A binder for this site on bacterial hydroxypyruvate isomerase has to meet two chemical demands at once. The surface, made largely of loops, mixes aromatic and aliphatic side chains with acids, histidines and arginines. Covering the oily groups is generally favorable, but it also takes water away from their charged and polar neighbors, which then need new partners.

The target sequence is: MTGKLKPSVCIDAVFGDLSVTDAVKRVHDTGIDAFEFWGWWDKDLAEIKRARDDHNMAISACCTKFVSLVDPAVRSDYLNGLEESIAAAKDLDCHTLISQVGDFRKGVPRAEQHDALVDGLTAAAALLEGTDITLVIEPLNELVDHAGYYLIHSDEAFQIVDKVNSPNVRVVFDIYHQQISEGHLIERITSGIDRIGHFHAAGNPGRHELDRGEIHYPSVFAAIAETNYQGYVGLEYWPVEPAEVGLNRIKTWFE

The starting binder is a nanobody with this sequence: QVQLQESGGGLVQPGGSLRLSCAASGSTDNLVFMGWYRQTPGNQRELVATIIKEGITRYADSLKGRFTISRENAENTVYLQMNSLKPEDTAIYYCKYSRRGKNDILENYWGQGTQVTVSS

Modelled complex:
């Protein structure tokens, strides 16, 4: 393998002001062959499929419905939302579902919440068995974007997926969030790579273009390319210049 | 919740000008972009112009050079200056406010719309 990476563009972030049709065309016109988005439930799936097919694109990921998984009281609601999301992903030929896990529950010992996640994801894994869909849980930063969120550190996420022990449950490693939360990016990524099913990337500070700020993405991407990772790297940022300009400037980093 | 108050629409002759205004109030933190969209009967809303928090603009290609979007500092107000108006610009113009909500999903808020009619 040549170490080539596969970029994907999150159209809700990079082209959030455009229709799905126009956003996907813009991604295609930059020479990137995959896109992703957040909610499938707030979009016209027929429009998404037409845009995908018109440009011979892949859909790299979308989200599950946002129900807390750290709270057993709403686990059945999470699993019902997951069933709907699996059906949508199958309809879209999308093989990755991104899941947040919910906010830390005050007054509940952390170990109980960790165990609730493991139990909830074990139930989720049962729903995914036999599919070609991977559910990826997402650590997020609480310092800037997600105050009070439960899952902050990648090592806890890796421990959870190890305990769940399912090929259908992995981690999405959002490099922007983990730089803020913990740093030590290359070591965490390479040591945990078998547990990672998707990446997100943005510049820090600001969550803008990847060549802005303090993260040296050429080095991070070179490290990922030296592993056996075969998934996508999702570009999930808020542009501060015309989006095509920023995308064209960094796309050679994936070659 | 975000509330949008649009103004500045009306009737104008071809070649004329109008300036639309949209003021946002309520939960106006976490702004991503504001913009103007327009809709004719039987059609979906189409992009007219957007401006991100950092000031970068985007316009529909067919409107290049005739329309200008701007944002007033510190007041969460966006303007659309429409010049050289043509009968095909007749539409309901909607203001959109897009913010990052919980879970980083965009929360989109729309104004009630203001009618622009270019007589011919």
């Amino acid at each position: 393998m040549t170490g080539k990476l596969k970029p994907s563009v999150c159209i809700d972030a990079v082209f959030g002001d455009l229709s799905v049709t126009d956003a996907v065309k813009r991604v295609h016109d930059t020479g990137i062959d995959a896109f992703e988005f957040w909610g499938w439930w707030d979009k016209d799936l027929a429009e998404i499929k037409r845009a995908r097919d018109d440009h011979n694109m892949a859909i790299s990921a979308c989200c599950t419905k946002f129900v807390s998984l750290v709270d057993p009281a709403v686990r059945s609601d999470y699993l019902n939302g997951l069933e709907e999301s699996i059906a949508a992903a199958k309809d879209l030929d999308c093989h990755t579902l991104i899941s947040q896990v919910g906010d830390f529950r005050k007054g509940v010992p952390r170990a109980e919440q960790h165990d609730a996640l493991v139990d909830g994801l074990t139930a989720a894994a049962a729903l995914l068995e036999g599919t070609d869909i991977t559910l990826v849980i997402e650590p997020l930063n609480e310092l800037v974007d997600h105050a009070g969120y439960y899952l902050i550190h990648s090592d806890e996420a890796f421990q959870i997926v190890d305990k769940v022990n399912s090929p259908n449950v992995r981690v999405v490693f959002d490099i922007y969030h983990q730089q803020i939360s913990e740093g030590h990016l290359i070591e965490r990524i390479t040591s945990g790579i078998d547990r990672i099913g998707h990446f997100h990337a943005a510049g820090n500070p600001g969550r803008h273009e990847l060549d802005r700020g303090e993260i040296h993405y050429p080095s991070v991407f070179a490290a990922i390319a030296e592993t056996n990772y075969q998934g996508y790297v999702g570009l999930e940022y808020w542009p501060v210049e015309p989006a095509e300009v920023g995308l064209n400037r960094i796309k050679t980093w994936f070659e | 919740q975000v509330q949008l108050q649009e103004s500045g629409g009306g009737l104008v002759q071809p070649g004329g000008s109008l300036r639309l205004s949209c003021a946002a109030s309520g939960s106006t933190d976490n702004l991503v972009f504001m913009g103007w969209y327009r809709q004719t009967p039987g059609n979906q809303r189409e992009l007219v112009a957007t401006i991100i928090k950092e000031g970068i603009t985007r316009y529909a290609d067919s409107l290049k050079g005739r329309f200008t979007i701007s944002r007033e500092n510190a007041e969460n107000t966006v303007y659309l200056q429409m010049n050289s108006l043509k009968p095909e610009d007749t539409a309901i113009y909607y203001c959109k406010y897009s913010r990052r909500g919980k879970n980083d999903i965009l929360e989109n808020y729309w104004g009630q719309g203001t009618q622009v009619t270019v007589s011919s």

Numbering is sequential along each chain and follows no antibody scheme. However plausible they look, all structures and binding effects here are computed, not measured.

In the starting model, the binder's F33, Y37, T50 and R58 gather around target D17, while its E54 and I56 rest on target V240. Binder V32, R100 and L106 share target W238, and the CDR3 stretch from K102 to I105 reaches a mixed patch that includes target W38, F66, H146 and R207. Each mutant is made from, and compared with, the working design, meaning the best sequence so far.

Under F33->Y, in CDR1, the interface with the target is predicted to become far weaker. The original phenylalanine lies against target G16 and D17, whereas the tyrosine mutant cannot be placed reliably on the target. Glycine lets a ring come close to the backbone, so there may be little room for an added hydroxyl. F33 stays.

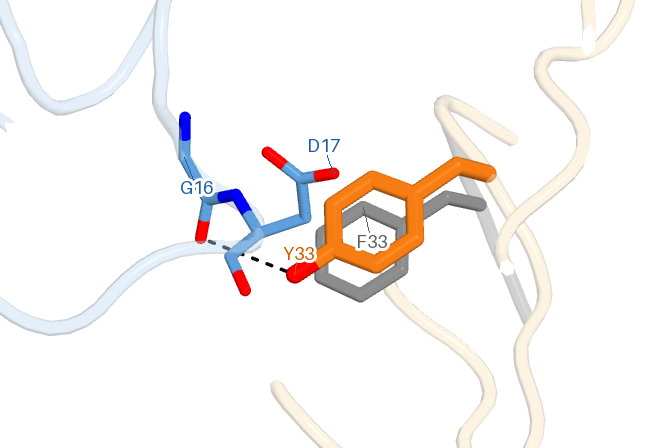
F33->Y beside target G16 and D17, with the old side chain in gray, the new one in orange and target residues in blue. These views use one predicted model apiece and draw its polar contacts as dashes; a bond that most other predictions lack is treated as absent in the text.

The binder is changed by F33->L, and what follows for predicted binding is severe impairment. With the ring over target G16 and D17 gone, no trustworthy bound arrangement emerges. Leucine is hydrophobic but branched, which suggests that this spot needs a flat shape as well as an oily surface.

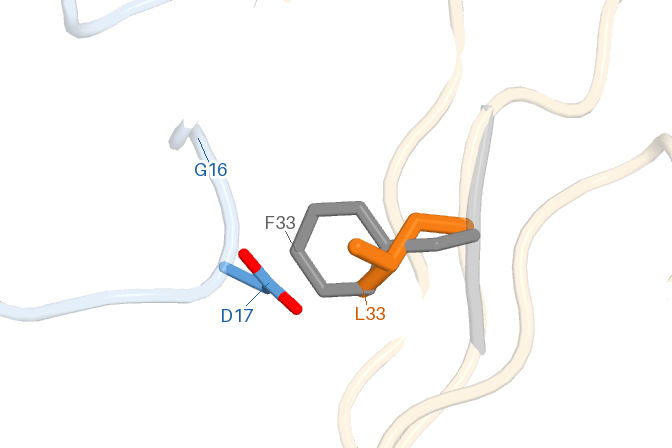
F33->L overlaid on the working design's pose, with target G16 and D17.

The D104->E mutant, altered in CDR3, is modelled as neither a stronger nor a weaker binder than the working design. Aspartate hydrogen-bonds to target H146 and forms a salt bridge with target R207. The longer glutamate keeps both and adds a hydrogen bond to target H177, but also approaches the negative charge of target E236. Gain and repulsion may cancel, and D104 is retained.

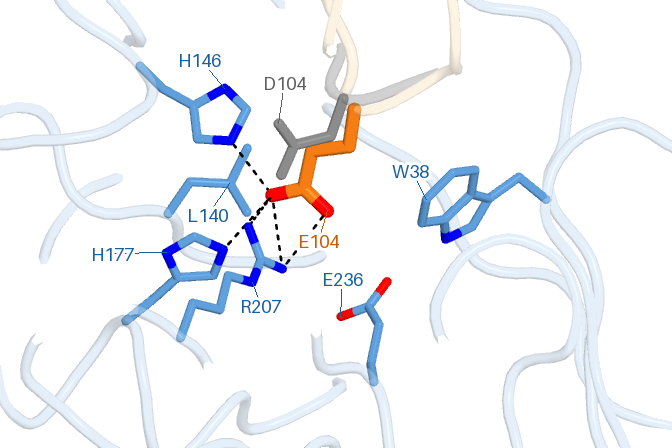
D104->E among target H146, H177, R207 and E236.

With F33->H/D104->V, the interface is expected to weaken. Histidine still covers target G16 and D17, and binder L106 gains contact with that glycine. Valine, however, only grazes target W38, H146 and R207, and can make neither the hydrogen bond nor the salt bridge of aspartate. Losing these is a plausible cause, although the more polar ring at position 33 may share the cost.

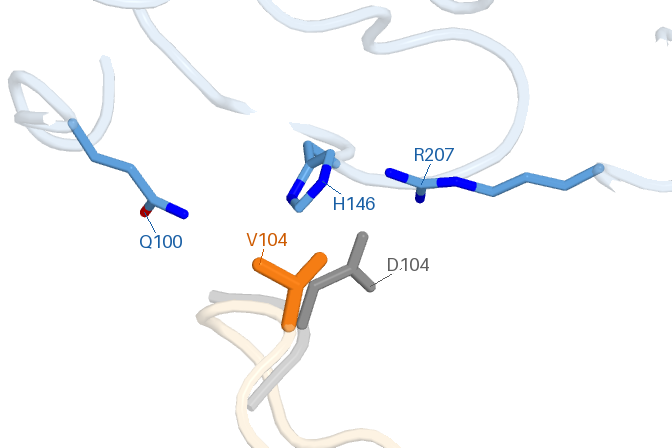
D104->V with target Q100, H146 and R207.

Changing CDR2 by I56->M impairs predicted binding. Isoleucine sits on target V240, while methionine lies against target E241 and P242 instead. Elsewhere, binder D104 loses its hydrogen bond to target H146. A long, flexible side chain may be costlier to hold still here, or may disturb the seating of the other loops.

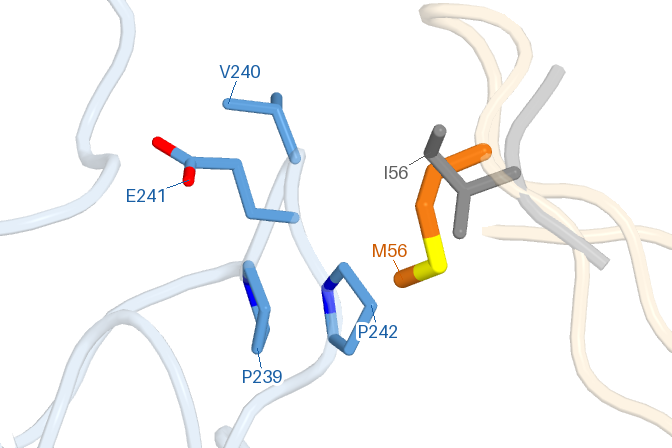
I56->M along target P239, V240, E241 and P242.

Built from the same working design, the T50->D mutant is computed to be much the weaker binder. This CDR2 threonine touches target D17 and hydrogen-bonds to it, and with aspartate the model settles on no dependable complex. The likely reason is that a hydrogen-bond donor gives way to a negative charge right beside another carboxylate.

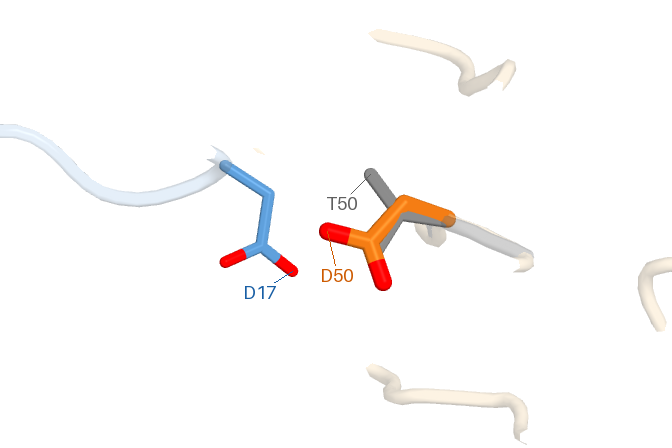
T50->D overlaid on the working design's pose, next to target D17.

Under V32->L, in CDR1, the modelled interface becomes weaker. Both valine and leucine lean on target W238, so the contacts do not explain the difference. The shorter valine may simply fit better against the indole ring. The working design is still the starting sequence.

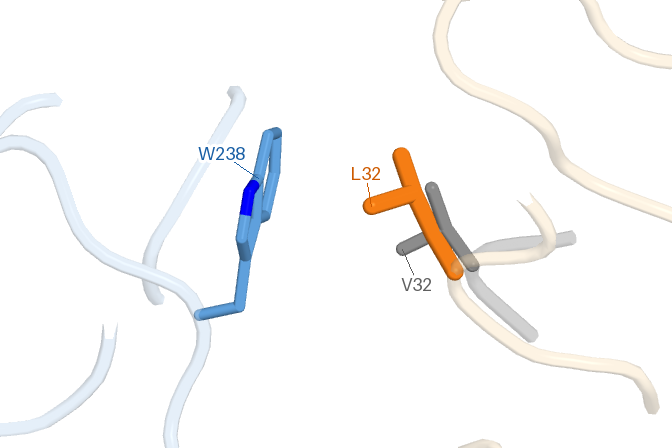
V32->L against target W238.

The binder is changed by I56->V/K102->R, and the predicted result is enhanced binding. In CDR3, arginine keeps the salt bridge that lysine makes with target D103. It also lies against target H146, hydrogen-bonds to it through its own backbone, and donates a hydrogen bond to the backbone of target A147. In CDR2, valine trades target V240 for E241 and P242.

Arginine's broad guanidinium group can serve several acceptors at once, which makes it an attractive explanation. Neither substitution is tested alone, though, so the credit belongs to the pair. Both enter the working design.

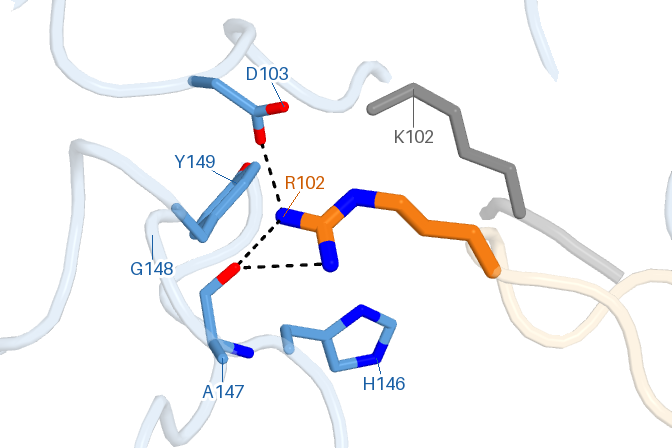
K102->R with target D103, H146, A147, G148 and Y149.

The R58->M/L106->I mutant of this new working design is predicted to be a far weaker binder. Beforehand, R58 in CDR2 touches target D17 and L18 and pairs with the charge of D17, while L106 in CDR3 meets target G16 and W238. Afterward, the nanobody sits elsewhere, with its M58 near target L79 and E83 and its I106 near target V118 and K163. These contacts probably signal a failure to hold the original site, and either substitution could be responsible. Neither is kept.

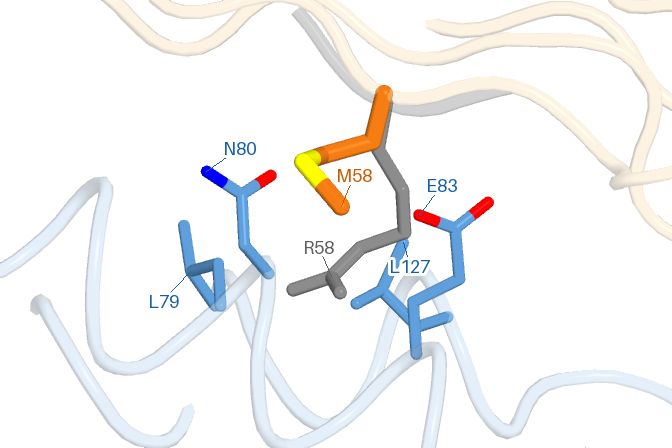
R58->M with target L79, N80, E83 and L127, the working design overlaid on the mutant's pose.

With D104->W, the interface is expected to become weaker. Tryptophan finds company among target W38, F66, Q100 and L140, but gives up aspartate's bonds to target H146 and R207. The neighboring binder residue, N103, also loses its hold on target Q100. As with valine here, nonpolar contact appears to be a poor exchange for a well-paired carboxylate.

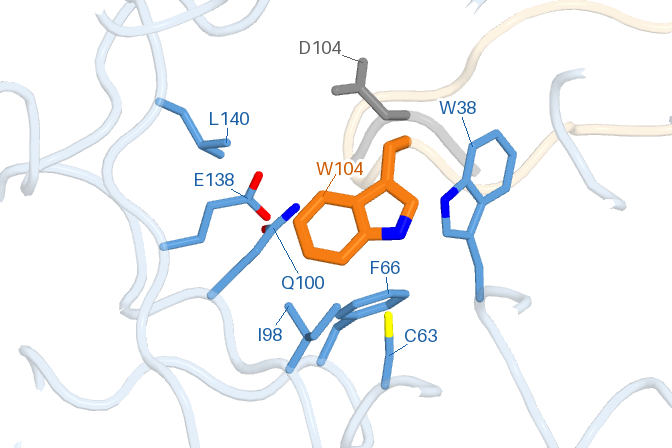
D104->W among target W38, F66, Q100 and L140.

Changing CDR2 by K53->E enhances computed binding. Neither lysine nor glutamate makes lasting contact with the target, so direct interactions offer no explanation. Elsewhere, binder R58 gains a salt bridge with target E244, and binder R100 loses one with target D145. The charge reversal may act through loop shape or longer-range electrostatics. E53 is carried forward.

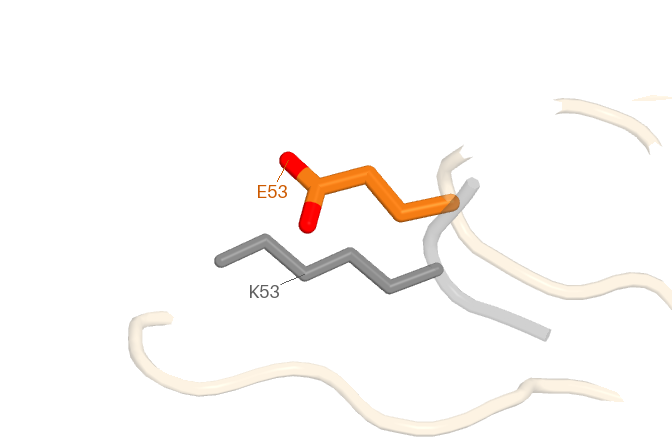
K53->E, with no target residue close enough to be drawn.

Made from that working design, the R58->W mutant is modelled as a much weaker binder. Arginine at this stage bridges to target D17 and E244 and touches L18, while the tryptophan mutant has no convincing placement. Both mutants that remove this arginine fare very poorly, suggesting that hydrophobic bulk cannot replace its positive charge.

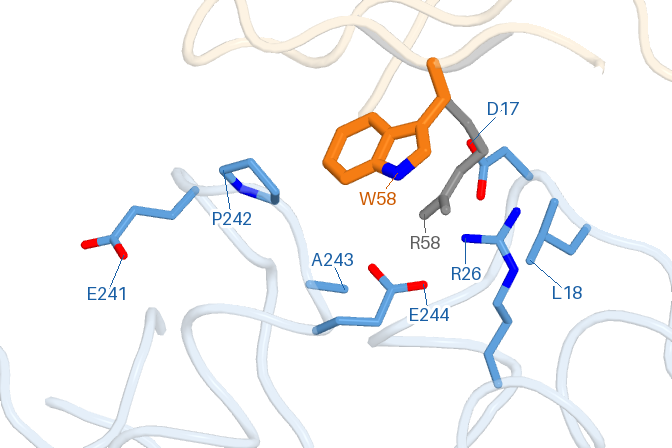
R58->W overlaid on the working design's pose, near target D17, L18, R26 and E244.

Under F33->L/N103->D, the predicted interface becomes far weaker. In the working design, F33 covers target G16 and D17, and N103 in CDR3 only brushes target F66, Q100 and H146. The mutant's position is too uncertain for contacts to be read. Leucine alone has a similar effect on the starting sequence, so little can be concluded about the aspartate.

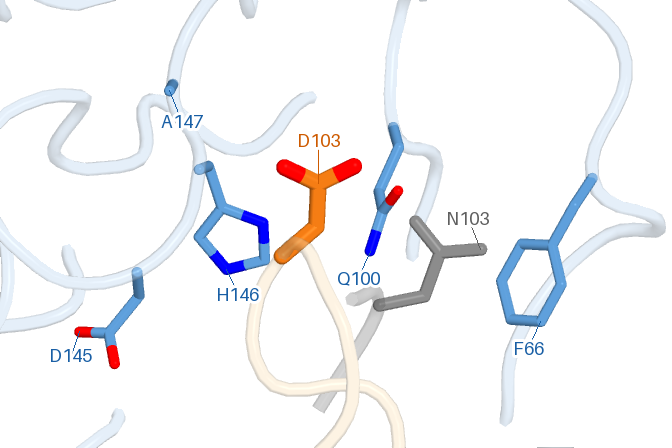
N103->D overlaid on the working design's pose, near target F66, Q100, D145 and H146.

The binder is changed by I52->S, in CDR2, and what follows in the prediction is stronger binding. Isoleucine presses on target V240, whereas serine just skims target P239. Around it, binder V56 moves from target P242 onto V240, binder E54 gains contact with target H208, and binder R58 loses its bridge to target E244. A smaller side chain may let its neighbors settle more comfortably, even while contributing less itself. S52 joins the working design.

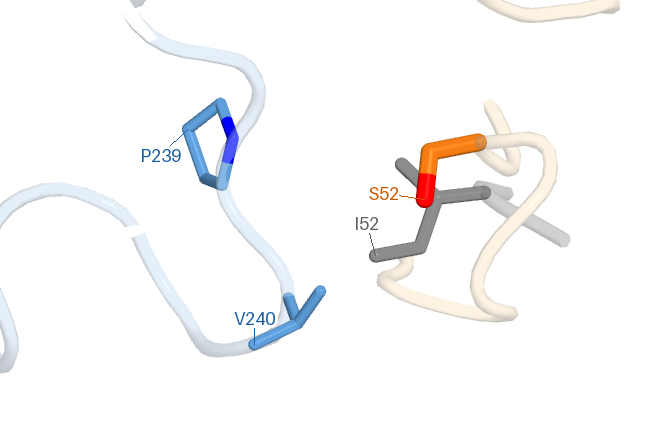
I52->S beside target P239 and V240.

The I105->Y mutant, altered in CDR3, is expected to bind about as well as the working design. Isoleucine spans target W38 and F66, while tyrosine keeps only F66, and binder D104 comes near the like charge of target E236. The larger ring may make up for these changes, but brings no net advantage, so I105 stays.

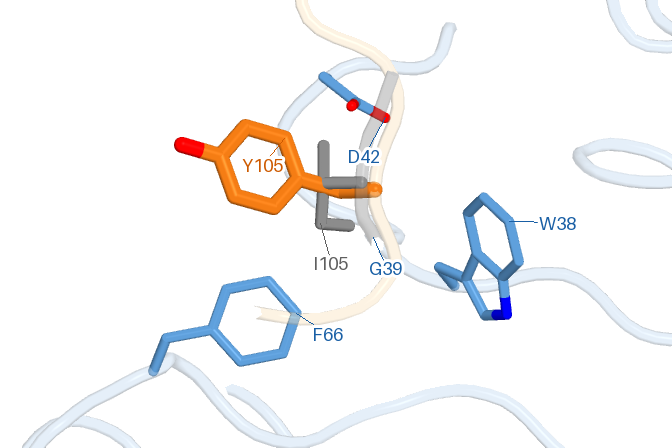
I105->Y with target W38, G39, D42 and F66.

With E54->Y/R100->Q, the modelled interface becomes neither stronger nor weaker. Tyrosine in CDR2 touches target H208 and V240, just as glutamate does. Glutamine in CDR3 keeps arginine's contact with target W238 and removes a positive charge near target R207. That relief may be offset elsewhere, since binder N103 and I105 lose their packing against target Q100 and W38, respectively, and binder D104 nears target E236. The pair is not adopted.

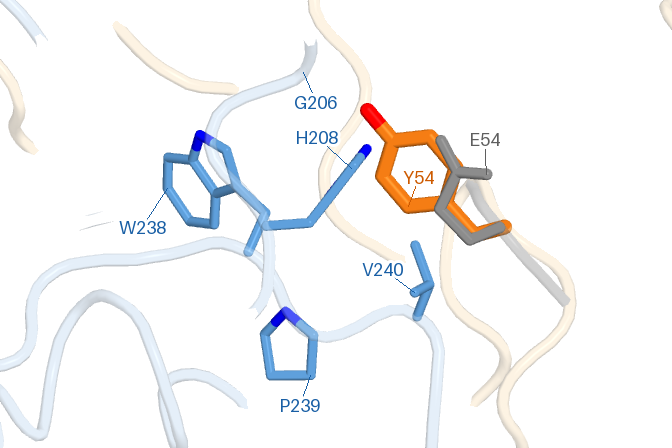
E54->Y near target H208, W238, P239 and V240.

Changing CDR3 by R100->P/N103->D impairs predicted binding. Proline still meets target W238. The new aspartate keeps asparagine's contact with target F66 and its backbone hydrogen bond to target Q100, but no longer packs against that glutamine. Binder D104 now lies near target E138 and E236, binder E54 leaves target H208, and binder V56 regains target P242. Extra negative charge near acids could be the cause, as could proline's restriction of the loop, and the two cannot be separated here.

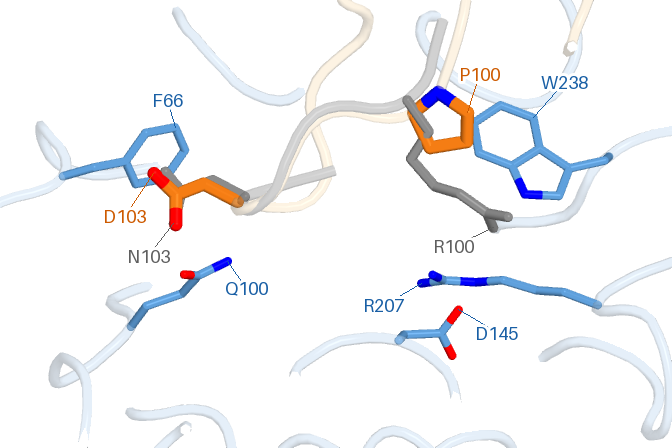
R100->P/N103->D with target F66, Q100, D145, R207 and W238.

The best design overall carries I52->S/K53->E/I56->V/K102->R. It is predicted to bind far better than the starting nanobody, and its interface is modelled with confidence.

Its sequence is: QVQLQESGGGLVQPGGSLRLSCAASGSTDNLVFMGWYRQTPGNQRELVATISEEGVTRYADSLKGRFTISRENAENTVYLQMNSLKPEDTAIYYCKYSRRGRNDILENYWGQGTQVTVSS

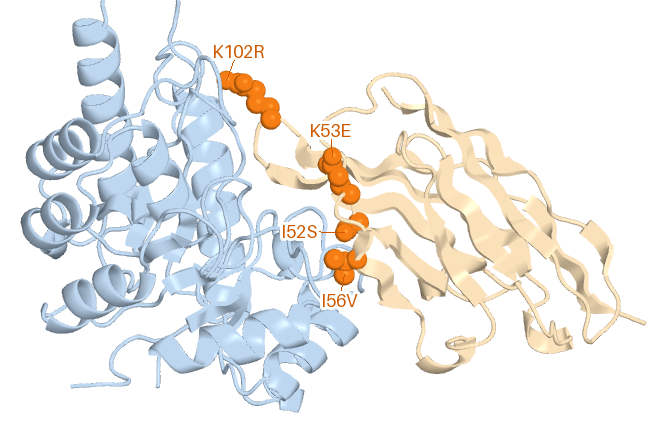
The whole final complex, with the target in pale blue, the binder in pale orange and side chains that differ from the start as orange spheres.

The predictions favor, first, a close chemical match around target G16 and D17. On the binder, that means phenylalanine at 33, a hydrogen-bonding threonine at 50 and a positively charged arginine at 58. Framework Y37 also bonds to the backbone of target D17, although it is never varied. In CDR3, they favor an acid at 104, either aspartate or glutamate, to pair with target H146 and R207. Arginine at 102, reaching target D103, H146 and A147, is favored together with valine at 56.

At the nonpolar contacts, the models prefer compact binder side chains, with valine at 32 against target W238, and a small serine at 52 alongside the valine at 56 near target P239 and V240. Glutamate is preferred to lysine at 53 despite having no steady partner. There is some latitude at 105, which accepts tyrosine, and at 54 and 100, which accept tyrosine and glutamine together.

The predictions argue against putting an acid at 50 beside target D17, swapping F33 for tyrosine or leucine, exchanging the charges at 58 or 104 for hydrophobic groups, lengthening the side chains at 32 or 56, and combining proline at 100 with aspartate at 103.